# Reading a nanobody interface, mutation by mutation

The target is a nucleotidyltransferase domain protein from Clostridia: MNSIHDILLGFSQDVKRILGDKLTKIILYGSYARGEERVNSDIDIMILTTLTEAEIEKVETTVFDLAFDYEMRYFVEISVIIKNEEHFNYWLGALPFYDNVKKEGILING

The starting design is a nanobody (VHH) of 112 residues: EVQLVESGGGLVQAGGSLRLSCVASGITFSNNAMAWYRQPPGNERDWVATIVEDAIYYADSVKGRFTVSRDNAKNTLYLQMNSLEPEDTATYYCWDGKYKIWGQGTLVTVSS

This is the structural model for those sequences.
Amino acid sequence: MNSIHDILLGFSQDVKRILGDKLTKIILYGSYARGEERVNSDIDIMILTTLTEAEIEKVETTVFDLAFDYEMRYFVEISVIIKNEEHFNYWLGALPFYDNVKKEGILING
Amino acid sequence: EVQLVESGGGLVQAGGSLRLSCVASGITFSNNAMAWYRQPPGNERDWVATIVEDAIYYADSVKGRFTVSRDNAKNTLYLQMNSLEPEDTATYYCWDGKYKIWGQGTLVTVSS
Repeated sequence: MNSIHDILLGFSQDVKRILGDKLTKIILYGSYARGEERVNSDIDIMILTTLTEAEIEKVETTVFDLAFDYEMRYFVEISVIIKNEEHFNYWLGALPFYDNVKKEGILING
Repeated sequence: EVQLVESGGGLVQAGGSLRLSCVASGITFSNNAMAWYRQPPGNERDWVATIVEDAIYYADSVKGRFTVSRDNAKNTLYLQMNSLEPEDTATYYCWDGKYKIWGQGTLVTVSS
């Protein structure tokens, strides 16, 4: 089955294997989370981690390359943002984007 | 085909050291994300460490005691384990994130 959920479960498992216990949450947000997606909509993913910003910079390329592999295999577009979870929680209420992710986001097997 | 083989496991006294190797075949000059996992008897596989290029991340339980290194010329990933504790007893596996494959594992037993 090539459902969007099956694709995201596979992606999430691979992200977990890379990040191990530093991964806290993987959140689907945006049009796919709202049920408003079109055929050419990006799949918007936020990854929350205990890694610091400096550590995130060092792993981002690998996670983006992983997302690219899924894009090429399944003909989808995946947009990934990786953030420190403490930073995300600290700015809840102050940054509308983070509030929207918290409100509308769907937790993908974290 | 790409294959990973771990070695270096064995019986060691608490406080001792072991060096594990994970040799990859079918990969040349690897910059792949690779990880060490371990499976204690009767339990699930637990993350130990990940290497991405030259950055290395460790589980809290092993930080400061375990060191990961990689020798791309030998296609080998290493795990140096120092100050071993009985809780480190497990089968240790390496994982390659590009090919999404596991090795067969090597058993480490730490006696008190």

Every structure and binding outcome here is computed, not measured. Residues are numbered sequentially along each chain, without an antibody numbering scheme.

The binder uses both loops and framework. Its Tyr37 and Thr50 hydrogen-bond to the backbone of target Arg17 and Ile18, respectively, with Trp95 and Trp102 packed nearby and Trp47 lying along target Leu19 to Lys22. In CDR2, Val52, Ala55 and Tyr57 meet the helix bearing target Glu55, Lys58 and Val59. Salt bridges join binder Asp60 to target Lys22 and binder Lys100 to target Asp14.

Each trial starts from the best design so far and is compared with it. Mutations always name binder residues.

## CDR1, CDR2 and the surface around target Ile18

How is M34L/Y57I expected to affect binding? It likely improves, and both mutations are carried forward. In CDR2, Tyr57 packs against target Leu51 and Glu55 and hydrogen-bonds to the Glu55 backbone, whereas Ile57 rests on target Leu19. A compact hydrocarbon plausibly suits that leucine. Position 34 in CDR1 makes no lasting contact either way, but it could still share the credit.

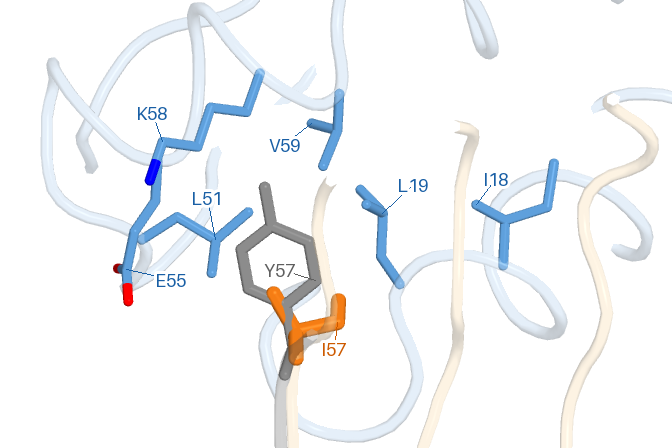
Y57I near target Leu19, Leu51 and Glu55, with the old side chain in gray, the new one in orange and target residues in blue. Dashes in these pictures mark polar contacts in a single prediction; the text goes by what most predictions agree on, which may be fewer bonds.

In what direction, if any, would A35I move predicted binding? Downward, so Ala35 stays. This CDR1 alanine only grazes target Arg17, while isoleucine reaches target Ile18. Binder Tyr37 gains packing on Arg17, but Trp95 loses Ile18 and Trp102 loses Arg17. The added bulk seems to displace useful neighbours.

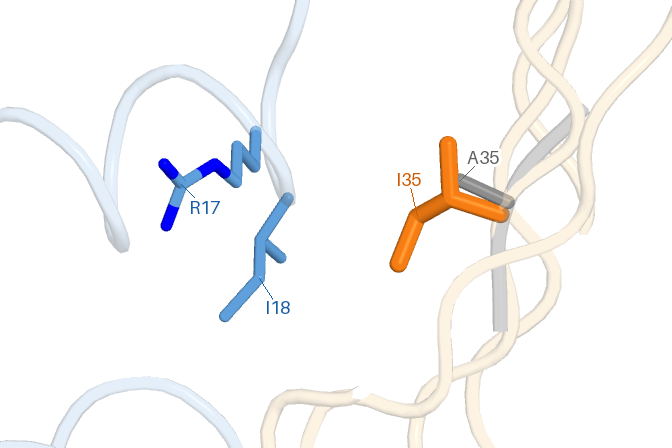
A35I beside target Arg17 and Ile18.

Does A33L/T50D impair predicted binding? Yes, severely, and the pair is dropped. The variant has no reliable placement on the target. Ala33 in CDR1 and Thr50 in CDR2 both normally touch target Ile18. Leucine may crowd it, while aspartate would put a negative charge near a hydrophobic side chain and backbone carbonyl.

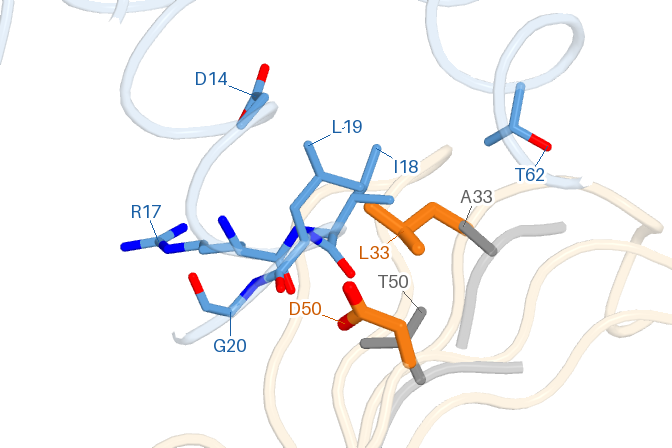
T50D and A33L laid onto the earlier design's pose, near target Arg17, Ile18 and Leu19.

What impact does A33E/W95R have on modelled binding strength? It falls sharply, with no dependable bound arrangement, and neither mutation is kept. Charges replace two nonpolar contacts with target Ile18. In CDR3, arginine also replaces the ring lying against target Arg17, where like charges could repel.

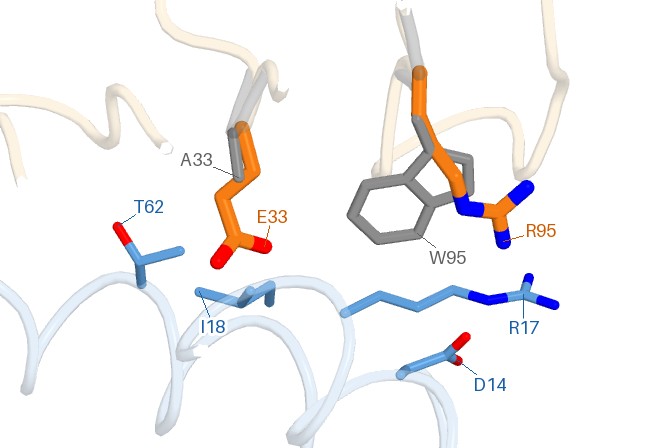
A33E and W95R overlaid on the earlier design's pose, around target Arg17 and Ile18.

## The loops and the flanks of the site

Is A55V predicted to be favourable or unfavourable? It looks neutral, so Ala55 remains. Both alanine and valine at this CDR2 position lean on target Lys58, and the extra methyl groups find no new partner.

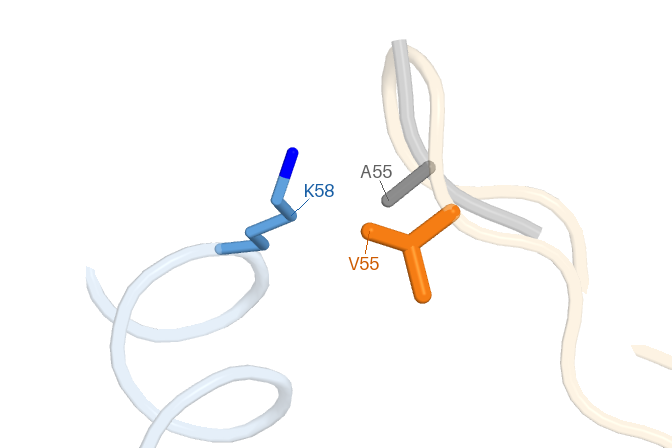
A55V next to target Lys58.

Is F29I/K98R tolerated without loss of predicted affinity? Yes, it even improves, and both mutations join the best design so far. Neither position 29 in CDR1 nor position 98 in CDR3 holds a persistent target contact, before or after. The contacts do not explain this gain.

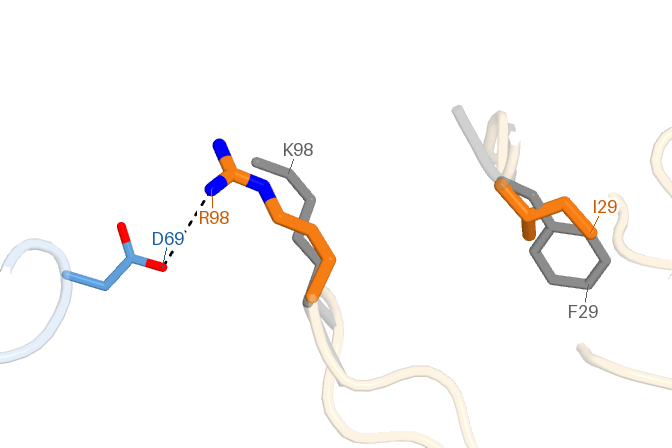
K98R and F29I, shown with target Asp69.

What binding outcome is expected for T50V/R98N? It is likely much impaired, with no convincing docked position, and the pair is discarded. Valine has threonine's shape but lacks the hydroxyl for bonding to the backbone of target Ile18. That is a plausible cause, although the loss of binder Arg98, despite its lack of lasting contacts, could also matter.

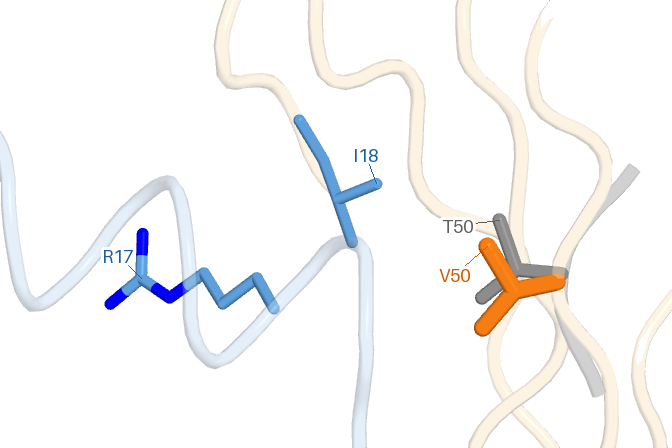
T50V placed on the earlier design's pose, beside target Arg17 and Ile18.

Which way, if at all, would T50S/I57A shift predicted binding? Steeply downward, so both are rejected. No trustworthy complex emerges. Serine retains a hydroxyl but has less surface for target Ile18, and alanine shortens a side chain that now touches target Leu19 and Leu51. Either loss of packing could be responsible.

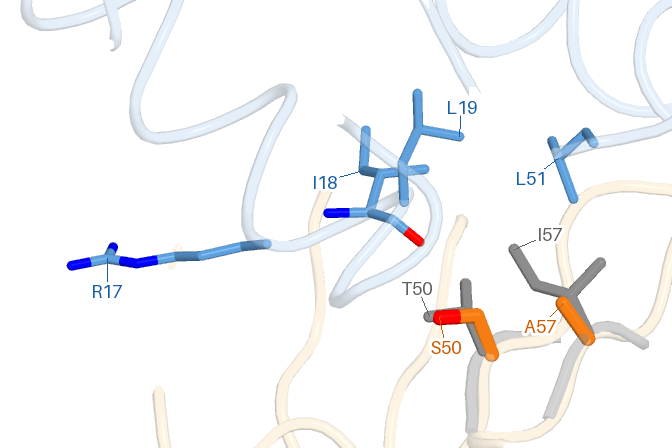
I57A and T50S superimposed on the earlier design's pose, near target Ile18, Leu19 and Leu51.

Does Y58D/K100R weaken modelled binding? No, it stays about level, and the pair is not adopted. In CDR3, Arg100 keeps lysine's packing and salt bridge with target Asp14, adding a bridge to target Asp69 and packing on Leu66. Binder position 58 in CDR2 merely brushes target Lys22 in either form. Meanwhile, binder Val52 loses target Val59 and Thr62, which may offset the gains.

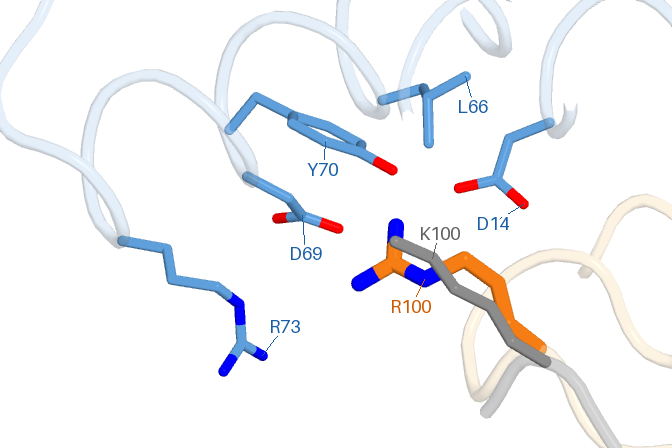
K100R among target Asp14, Leu66 and Asp69.

What does D54Y do to predicted binding strength? It is essentially unaffected, and Asp54 stays. This CDR2 aspartate lies against target Lys58, while tyrosine hardly reaches it. The contact appears to contribute little in this design.

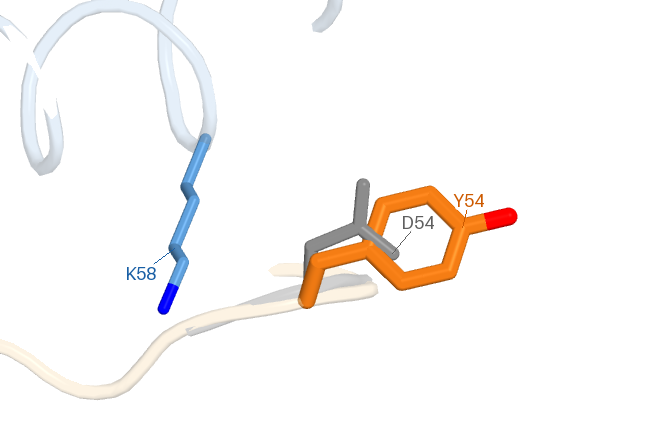
D54Y near target Lys58.

## CDR2, CDR3 and the helices they meet

Is T50K/K100S expected to help or hinder binding? It is strongly unfavourable and is set aside, with the binder's placement left uncertain. Lysine brings a long, charged side chain to the threonine's spot against target Ile18. Serine at binder position 100 cannot form the salt bridge to target Asp14. Their effects cannot be separated.

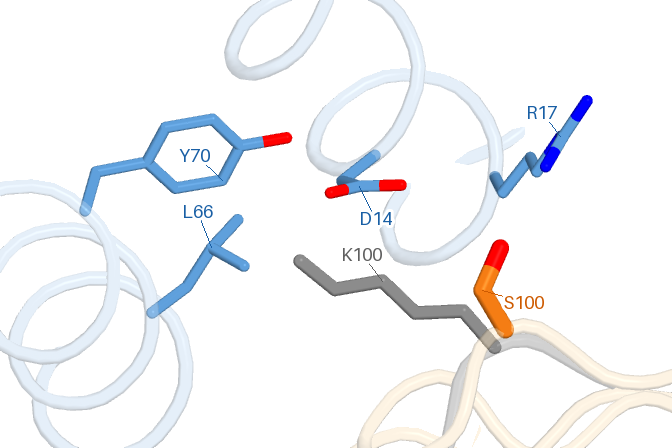
K100S mapped onto the earlier design's pose, near target Asp14 and Arg17.

Can T50L/W95L be made without losing predicted affinity? No, much is lost, so neither is retained. The model gives no credible binding geometry. Both leucines are hydrophobic, but one cannot reproduce Thr50's hydrogen bond to target Ile18, and the other lacks Trp95's broad face for target Arg17 and Ile18. Hydrophobicity alone appears insufficient.

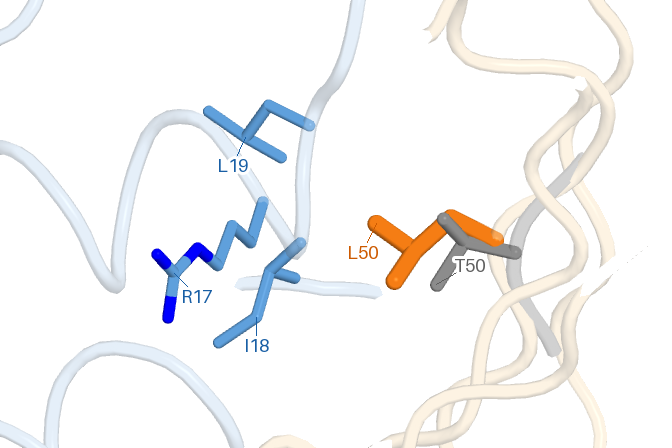
T50L laid onto the earlier design's pose, beside target Arg17, Ile18 and Leu19.

How is A55L expected to compare in binding? It likely improves, and Leu55 is carried forward. Leucine keeps alanine's contact with target Lys58 and also reaches target Glu55. Binder Asp54 now forms a salt bridge with Lys58, and binder Tyr37 packs on target Arg17. Since valine made little difference, the benefit probably comes from leucine's longer reach across the carbon stems of these charged residues.

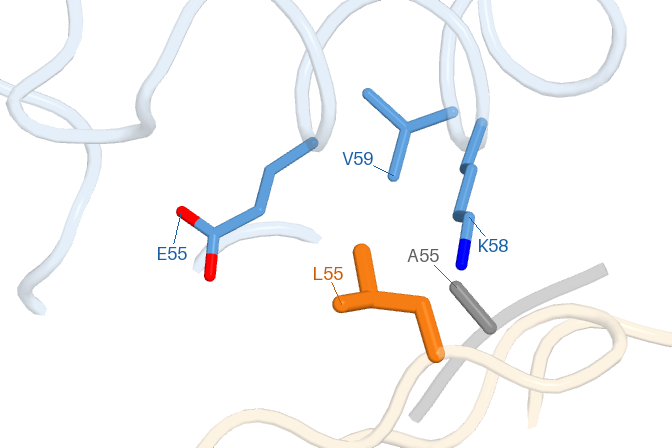
A55L alongside target Glu55, Lys58 and Val59.

In which direction, if either, does V52L move computed binding? It stays roughly put, so Val52 remains. Leucine at this CDR2 position keeps target Val59 and adds Thr62. However, binder Asp54 loses its bridge to target Lys58, and binder Ile57 leaves target Leu51, suggesting an even trade.

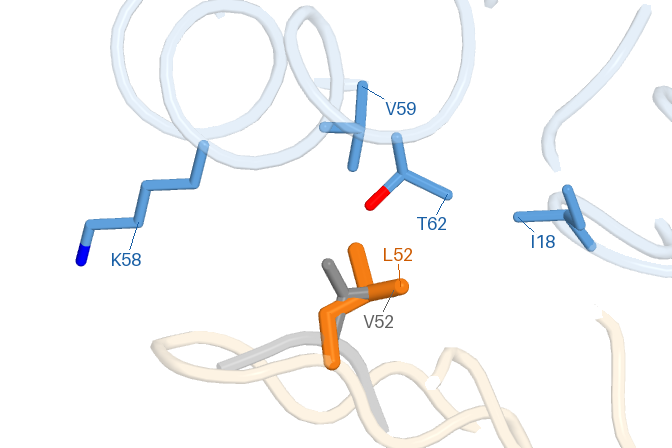
V52L near target Val59 and Thr62.

Does L55N/I57W harm predicted binding? Yes, greatly, and the pair is dropped. Asn55 keeps target Lys58 but gives up Glu55. Trp57 retains target Leu51, adds Lys22 and Val59, and exchanges packing on Leu19 for a hydrogen bond to its backbone. Binder Asp54's salt bridge and Tyr37's packing on target Arg17 disappear. The large ring may disturb the fit, or the polar asparagine may be at fault.

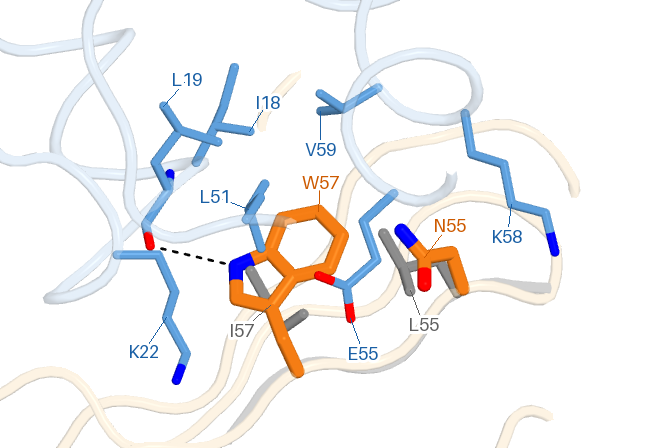
I57W and L55N among target Leu19, Lys22, Leu51, Glu55, Lys58 and Val59.

What is the impact of T50M/W95V on predicted binding strength? It decreases sharply, and neither mutation is kept. Met50 touches target Ile18 and Leu19 but loses threonine's hydrogen bond, while Val95 keeps target Arg17 and loses Ile18. New bonds appear from binder Trp47 to the target Ile18 backbone and from the binder Gly97 backbone to target Arg17, and binder Arg98 forms a salt bridge with target Asp69. These apparently fail to make up for the altered centre.

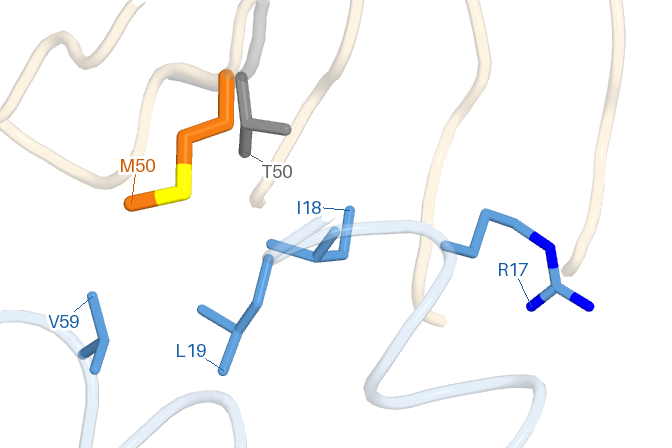
T50M beside target Arg17, Ile18 and Leu19.

## The whole interface

The best design overall carries F29I/M34L/A55L/Y57I/K98R. It has a confidently modelled interface and is predicted to bind far better than the start.

Its sequence is: EVQLVESGGGLVQAGGSLRLSCVASGITISNNALAWYRQPPGNERDWVATIVEDLIIYADSVKGRFTVSRDNAKNTLYLQMNSLEPEDTATYYCWDGRYKIWGQGTLVTVSS

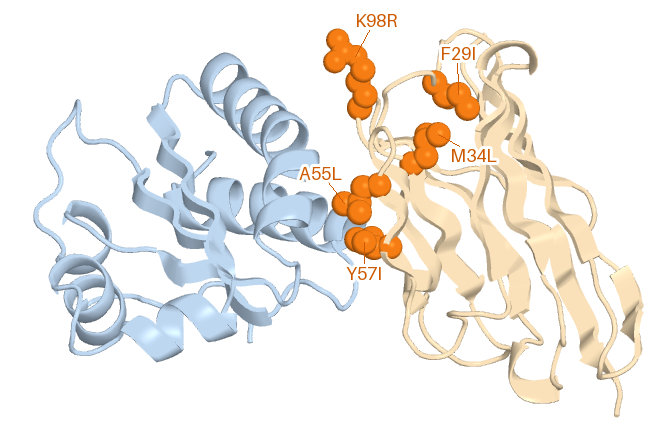
The final complex, with the target in pale blue, the binder in pale orange and side chains that differ from the start as orange spheres.

## What this target wants from a binder

The predictions favor a closely fitted centre around target Arg17 and Ile18. On the binder, this means small alanines at 33 and 35, aromatic rings at 37, 95 and 102, and threonine at 50 for both packing and a backbone hydrogen bond. Every variant replacing Thr50 or Trp95 fares far worse, though each also carries a second mutation.

Along the neighbouring target surface, the models favor moderately sized hydrocarbons: binder Val52 on target Val59, Leu55 across target Glu55 and Lys58, and Ile57 on target Leu19 and Leu51. Of the retained mutations, only A55L shows its predicted benefit in isolation. Binder Trp47 covers the adjoining loop, while Asp54, Asp60 and Lys100 complement target Lys58, Lys22 and Asp14, respectively.

The predictions argue against adding charge or bulk beside target Ile18, shrinking binder Trp95, or gaining new contacts at the cost of those already holding the centre.